The target is fatty acid-binding protein, liver-like isoform X1, from Dryophthorinae.

Target sequence: MGLEGKYEEVKSEGFEAFFKALSAGRPEGQQPRGPPKTPNKSLSISINGDQVTVDRGEEFKPTYTLNKEVDVQGLGGKPVKTKAALAGDQLTVESTDENGTFKRVYALAGSELTVTYSSSKSGVPQATRVFKKL

Starting antibody Fv, numbered sequentially along each chain: VH: EVQLLESGGGLVRPGGSLRLSCAASEFTFGRYLMVWVRQAPGKGLEWVSAISGDGSSTYYADSVKSRFTISRDNSKNTLYLQMNSLRAEDTAVYYCARLDPDTFYGFDLWGRGTLVTVSS VL: QSVLTQPPSVSAAPGQKVAVSCSGSSSDPDFFIVSWYQQLPGTAPKLLIYDNDYRASGIPDRFSGSKSGTSATLGITGLQTGDEADYYCGTPDFFSTSMVFGGGTRLTVL

Folding the sequences together gives this model.
Amino acid sequence: MGLEGKYEEVKSEGFEAFFKALSAGRPEGQQPRGPPKTPNKSLSISINGDQVTVDRGEEFKPTYTLNKEVDVQGLGGKPVKTKAALAGDQLTVESTDENGTFKRVYALAGSELTVTYSSSKSGVPQATRVFKKL
Amino acid sequence: EVQLLESGGGLVRPGGSLRLSCAASEFTFGRYLMVWVRQAPGKGLEWVSAISGDGSSTYYADSVKSRFTISRDNSKNTLYLQMNSLRAEDTAVYYCARLDPDTFYGFDLWGRGTLVTVSS
Amino acid sequence: QSVLTQPPSVSAAPGQKVAVSCSGSSSDPDFFIVSWYQQLPGTAPKLLIYDNDYRASGIPDRFSGSKSGTSATLGITGLQTGDEADYYCGTPDFFSTSMVFGGGTRLTVL
């Protein structure tokens, strides 16, 4: 069964604090409204040899080559060096530029996939999404 | 009135320097992340630089990195942009703007802009 | 060459409606947070919509925003000649610690 399959989100945590910290210098005690409304709650992972696709829905389904650094174009037009590693039921995707590292960890335990978002920037707490395997 | 007012623009030769100021009034300046956004004649908006409310973090577009320095003096409610090694492509109206702390991303107050012309 | 793409122009008659698109095809939809700005001729930008679909203070409800995946849309109904302006979308890039504007869309009210 493994990591490959379809998933539906059952909860998310920590995004308010994560976005607050990433916005750099936003005062303590001010609360933005949580994550953007209507996030795509579906996720599917497919694996073909050393190729892993994480499909988040229309127009966003990145494919990573395991253990190979690739450039992914960021919103500012600047390539972001990205590498992925699979170890058992855990996929780690790490994106790096001159300002730091952003990391996604997809970890399956039983039928529960936990996706953890973290940054190398000091003081940025983790955020998580939890999915149930369908 | 809650406002931002830029100053310090002018005509400068390539390789020269200018320092822009943005004076804030009637709000708690130190609570706001501030940005500089520029607009070349007849062109769109281009983000230039950002600084956190307490001044501890600074961010720059690649096109200005190492040449421009953003800073702030919260005791004077003033934002600065030191521009060195100016090039013709730096010619633009420079706006300062504040990030609304109640949003994830929304610049709710903009200055009127100050024109920088880099020409021989 | 901007990764935040807008059509260069749109037009419609007074009283009609129009939609302005903004597409960030290489962005992560979980981190695509869009604001919209109106720039009337000779003036500074003005915030219309923040955080995808919330109207800024004082903005009439004929302006609306929406987002689907990595595409965002500004909707304007009941067009008035005073709506003739340039419209910009903007979004942060949390991964490269930068901020991005679209190329702008010129609205003409015929």

All structures and changes in binding described here are computed predictions, not measurements.

## Mutant 1: light-chain CDR3

What do light-chain F95M and T97N do? F95 rests against target F102, and T97 hydrogen-bonds to target N99.

Predicted affinity increases, and both mutations are kept. Light-chain M95 retains target F102 and adds V80, S95, D97 and a backbone hydrogen bond to N99, while light-chain N97 bonds to target K121. Flexible methionine may fit this pocket better than a ring, though either mutation could be responsible.

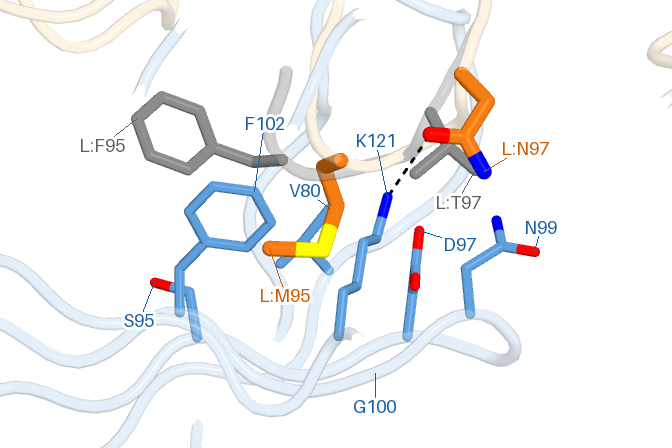
Light-chain F95M and T97N near target V80, F102 and K121, with old side chains gray, new ones orange and target residues blue. Each close-up shows one of several predicted models, with close polar atoms joined by dashes; the discussion ignores those that don't recur across predictions.

## Mutant 2: an added hydroxyl

How does light-chain F94Y fare? F94 nestles against target F19, L22 and F102.

Predicted affinity decreases sharply from the best design so far, and no reliable pose emerges. The added hydroxyl probably crowds this hydrophobic patch or is buried without a partner.

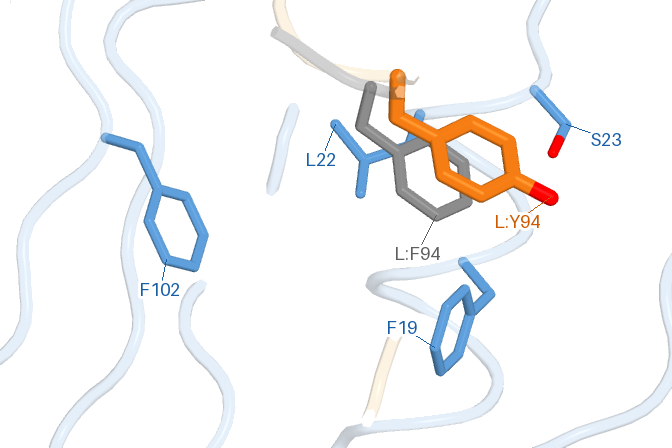
Light-chain F94Y beside target F19, L22 and F102.

## Mutant 3: both CDR2 loops

What follows from heavy-chain S52Q with light-chain Y54L? S52 touches target G25, and Y54 lies against target K37.

The result is a large decrease in predicted affinity, with no dependable pose. Glutamine may be too long for the space, or leucine a poor substitute for the ring.

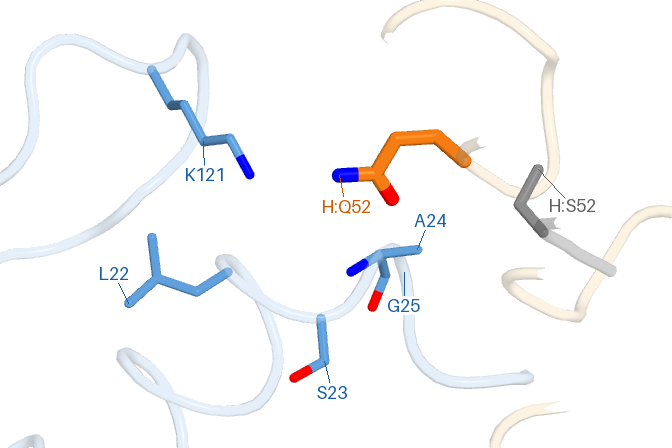
Heavy-chain S52Q near target A24 and G25.

## Mutant 4: two rings and a charge

What if heavy-chain F104V joins light-chain D28R and F94M? F104 covers target F19, P32 and G34 through P36. D28 forms salt bridges with target R56 and R104, and F94 contacts target F19, L22 and F102.

Predicted affinity decreases steeply, and the antibody cannot be placed with confidence. Arginine facing target arginines probably repels, and losing either ring could weaken packing.

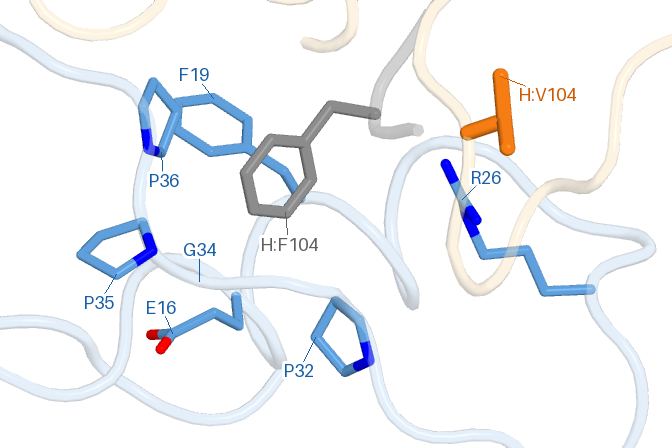
Heavy-chain F104V, overlaid on the earlier pose, near target F19 and P35.

## Mutant 5: larger side chains

How do heavy-chain D102Y and light-chain D30F and P92L act together? D30 pairs with target R56 and R129 and hydrogen-bonds to target Y117. D102 only grazes target Q31 and R33, as P92 does target L75.

They greatly decrease predicted affinity and leave the pose uncertain. Replacing the acid between target arginines with a nonpolar ring is a likely cause, though it is not tested alone.

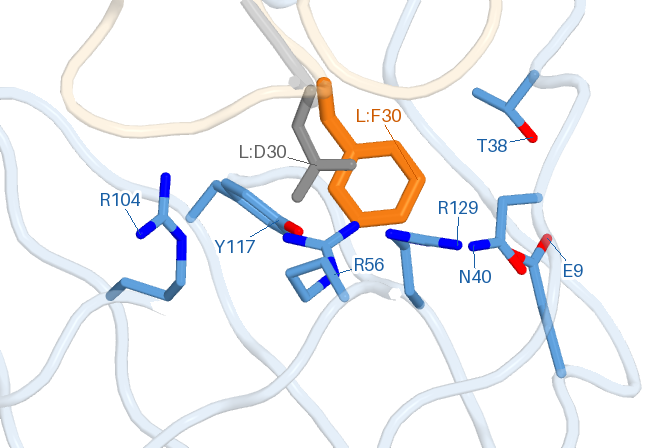
Light-chain D30F, overlaid on the earlier pose, among target R56, Y117 and R129.

## Mutant 6: both CDR3 loops

What comes of heavy-chain P101L and F104G with light-chain M95F? P101 touches target Q30, F104 covers target F19 and nearby prolines, and M95 sits by target V80 and F102.

Predicted affinity decreases greatly, with no trustworthy pose. Glycine removes a broad packing surface, and restoring phenylalanine may undo the methionine's fit, but the effects cannot be separated.

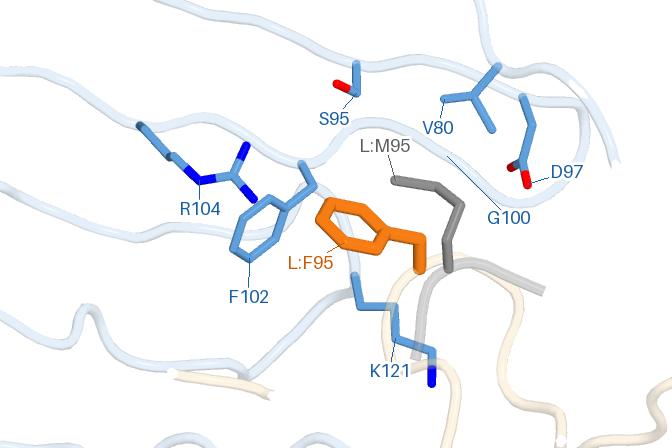
Light-chain M95F near target V80, D97 and F102.

## Mutant 7: two methionines

What happens with light-chain S26M and D93M? S26 hydrogen-bonds to the target backbone at Q73, and D93 does so at target G76 while touching L75.

Predicted affinity decreases. Both methionines lie against target L75, but both hydrogen bonds disappear. Nonpolar contact apparently does not make up for them.

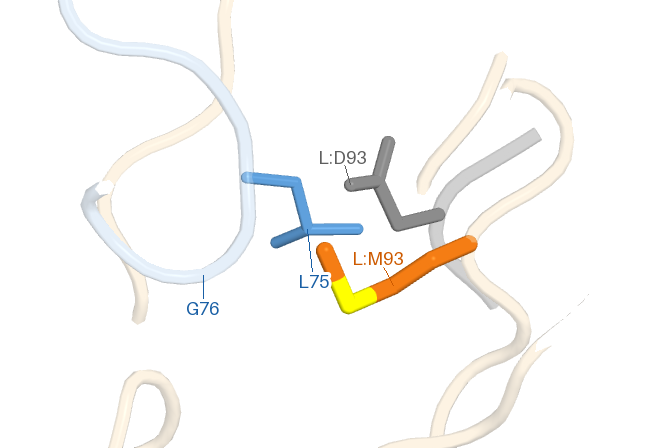
Light-chain D93M beside target L75 and G76.

## Mutant 8: proline to glycine

What does heavy-chain P101G change? P101 touches target Q30 and makes a backbone hydrogen bond to target R26.

Predicted affinity increases, making this the best design so far. Glycine only brushes target R26 and Q30 through P32, so the contacts do not explain the gain. A more flexible loop may relieve strain.

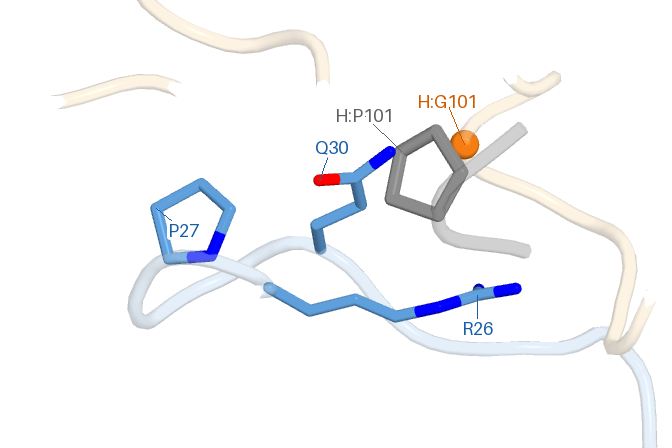
Heavy-chain P101G near target R26, P27 and Q30.

## Mutant 9: three loop positions

How do heavy-chain S52H and light-chain P29S and F31M fare? S52 skims target G25, P29 rests on target F60, and F31 meets target F18, F19 and F102.

A large decrease in predicted affinity follows, without a settled pose. Removing a ring from the aromatic cluster may be costly, as may loosening the loop or enlarging the serine.

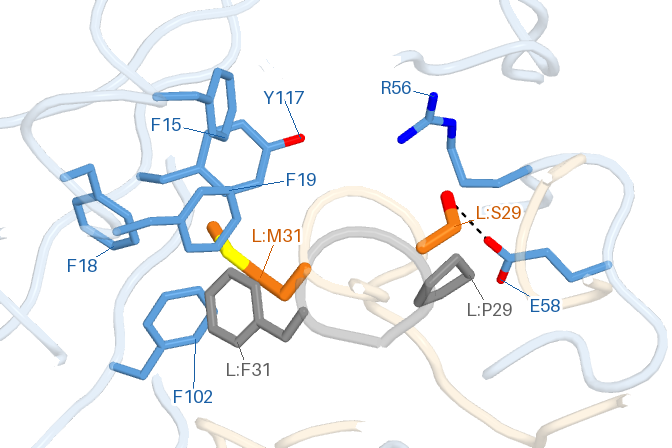
Light-chain F31M and P29S near target F18, F19, R56 and F102.

## Mutant 10: light-chain CDR1 and CDR3

What about light-chain S27M, F31Y and S96R? S27 touches target L75, F31 sits among target F18, F19 and F102, and S96 scarcely reaches target G76, D97 and N99.

Predicted affinity increases, and all three are carried forward. M27 lies along target G76 and G77, Y31 keeps the aromatic contacts and adds target L75, and R96 leans on target K78. Heavy-chain F104 also trades target P32, G34 and P35 for E16, K20 and S23. Wider coverage of the target's L75 to K78 loop may explain the shared gain.

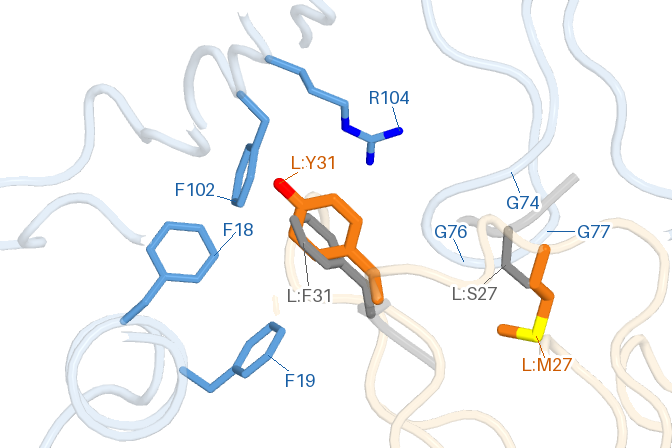
Light-chain F31Y and S27M near target F18, F19, G76 and G77.

## Mutant 11: related side chains

What do heavy-chain L33I and F104W do alongside light-chain D28N? L33 grazes target A24 and G25, and F104 contacts target E16, F19, K20 and P36. D28 touches target F60 and G74 and pairs with target R104.

Predicted affinity decreases sharply, and the pose is unresolved. Asparagine cannot keep the salt bridge, and tryptophan may be too bulky, so either could contribute.

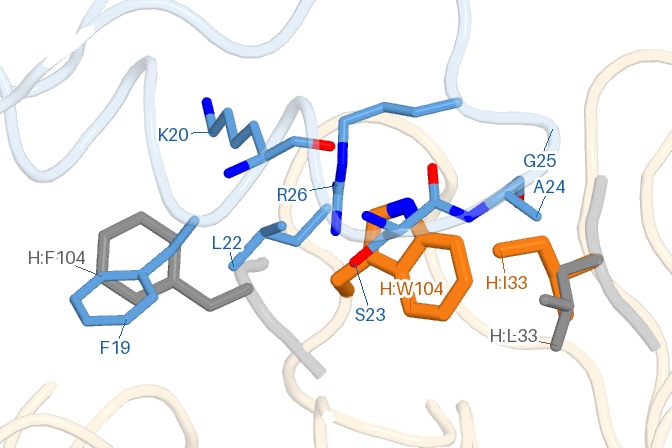
Heavy-chain F104W and L33I, overlaid on the earlier pose, near target F19, K20 and A24.

## Mutant 12: heavy-chain CDR1

What is the effect of heavy-chain Y32G? Y32 makes only glancing contact with target G25.

The decrease in predicted affinity is large, and no reliable pose is found. So faint a contact cannot explain this; the ring may instead support the antibody's own loops.

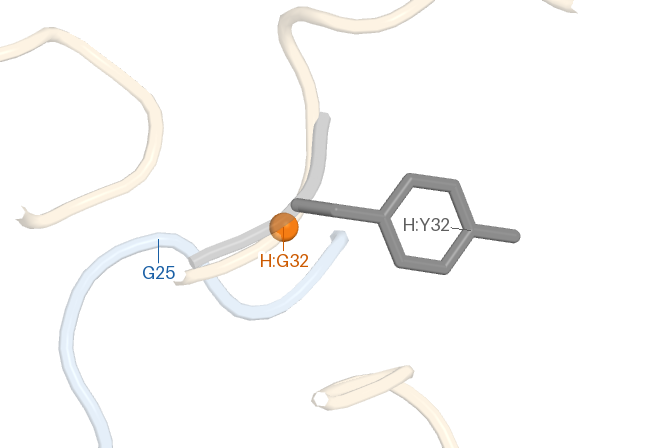
Heavy-chain Y32G, overlaid on the earlier pose, near target G25.

## Mutant 13: arginine to leucine

How does light-chain R96L compare with the best design so far? R96 lies against target K78.

Predicted affinity decreases greatly. Leucine hardly reaches target K78, D97 and N99, and target R33 loses its bonds to heavy-chain D102 and light-chain D51. These polar surroundings probably suit arginine, or the earlier serine, better than leucine.

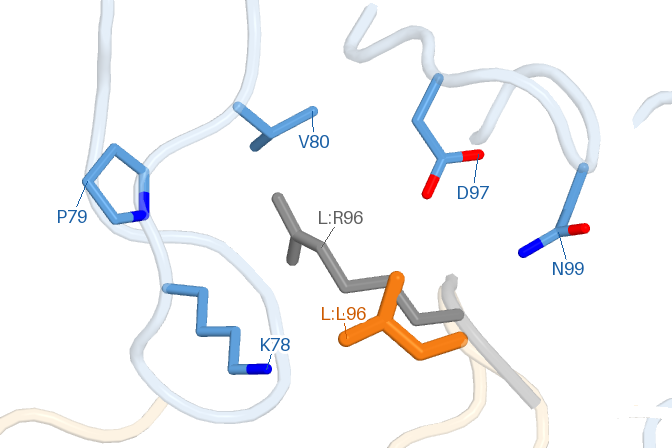
Light-chain R96L near target K78, D97 and N99.

## Mutant 14: smaller side chains

Where do heavy-chain L33V and Y105H lead? L33 brushes target A24 and G25, and Y105 rests on target S23.

They bring a steep decrease in predicted affinity, and the pose shifts. V33 meets target L22, H105 only skims target G34 and P36, and light-chain S25 loses its hydrogen bond to target E59. The larger originals may help hold the antibody's orientation.

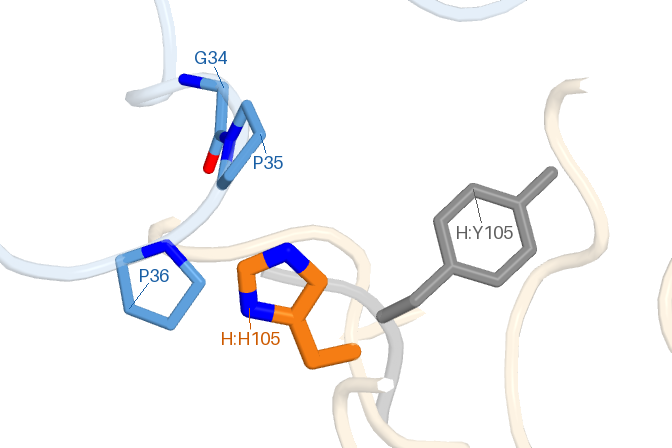
Heavy-chain Y105H near target G34 through P36, with the old binder overlaid on the new pose.

## Mutant 15: heavy-chain CDR3

What results from heavy-chain L99N, D102S and F107Y? L99 grazes target S23 and R26, D102 makes a backbone hydrogen bond to target R33, and F107 has no lasting target contact.

Predicted affinity is essentially unchanged, and the mutations are not kept. S102 makes a backbone hydrogen bond to target S23, while N99 and Y107 find no steady target partner. Heavy-chain T103 picks up target K20 as heavy-chain F104 loses it, among other exchanges that may cancel out.

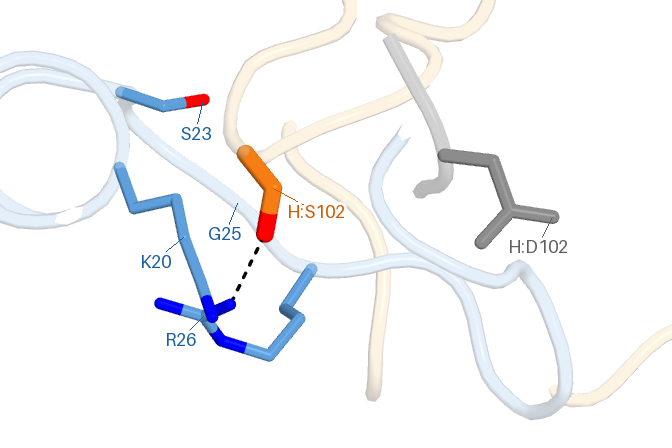
Heavy-chain D102S near target S23 and R26, with the old binder overlaid on the new pose.

## Mutant 16: a new combination

How do heavy-chain Y32G, D102S and Y105H behave together? Y32 skims target G25, D102 bonds to target R33, and Y105 contacts target S23.

Predicted affinity decreases sharply, leaving no credible pose. Y32G alone has a similar effect and could account for the loss.

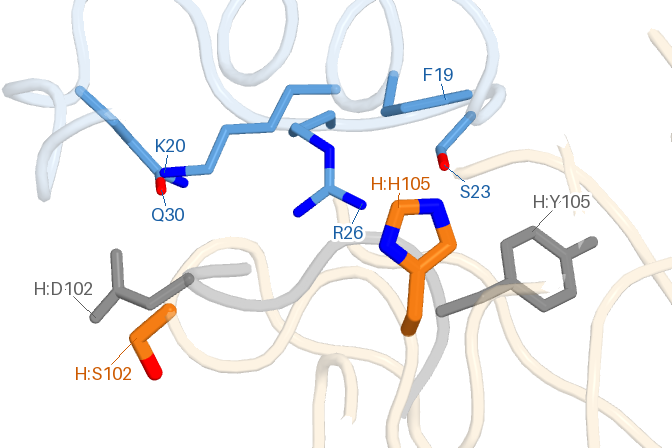
Heavy-chain D102S and Y105H, overlaid on the earlier pose, near target S23 and R26.

## What this target wants

Mutant 10 is the overall best, with a large increase in predicted affinity over the start. It carries heavy-chain P101G and light-chain S27M, F31Y, F95M, S96R and T97N.

Final sequence: VH: EVQLLESGGGLVRPGGSLRLSCAASEFTFGRYLMVWVRQAPGKGLEWVSAISGDGSSTYYADSVKSRFTISRDNSKNTLYLQMNSLRAEDTAVYYCARLDGDTFYGFDLWGRGTLVTVSS VL: QSVLTQPPSVSAAPGQKVAVSCSGSSMDPDYFIVSWYQQLPGTAPKLLIYDNDYRASGIPDRFSGSKSGTSATLGITGLQTGDEADYYCGTPDFMRNSMVFGGGTRLTVL

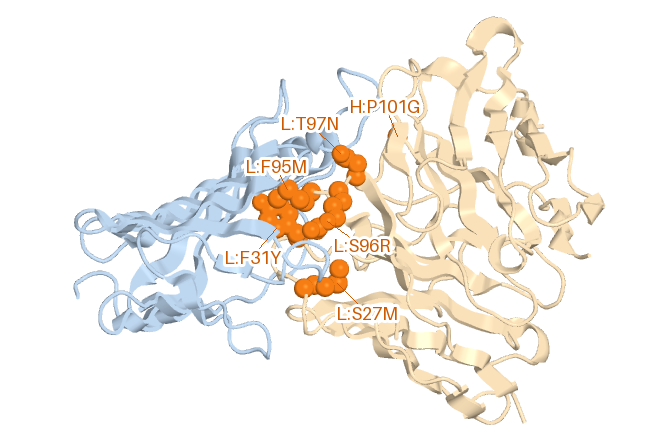
The final complex, with the target pale blue, the binder pale orange and side chains that differ from the start as orange spheres.

The light chain carries most of the modelled interface. The predictions favor acids at light-chain 28 and 30, facing the target's R56, R104 and R129 cluster. Against the hydrophobic patch of target F18, F19, L22 and F102, they favor an aromatic ring at light-chain 31, phenylalanine at 94 and flexible methionine at 95. Along target G76 to K78, they favor light-chain M27 and R96, with polar S26 and D93 retained. In the heavy chain, they favor glycine at 101 and the original rings at 32, 104 and 105.

The clearest changes to avoid are light-chain F94Y and R96L and heavy-chain Y32G, each of which greatly decreases predicted affinity by itself. Apart from these and heavy-chain P101G, the preferences rest on combined mutations and are less certain.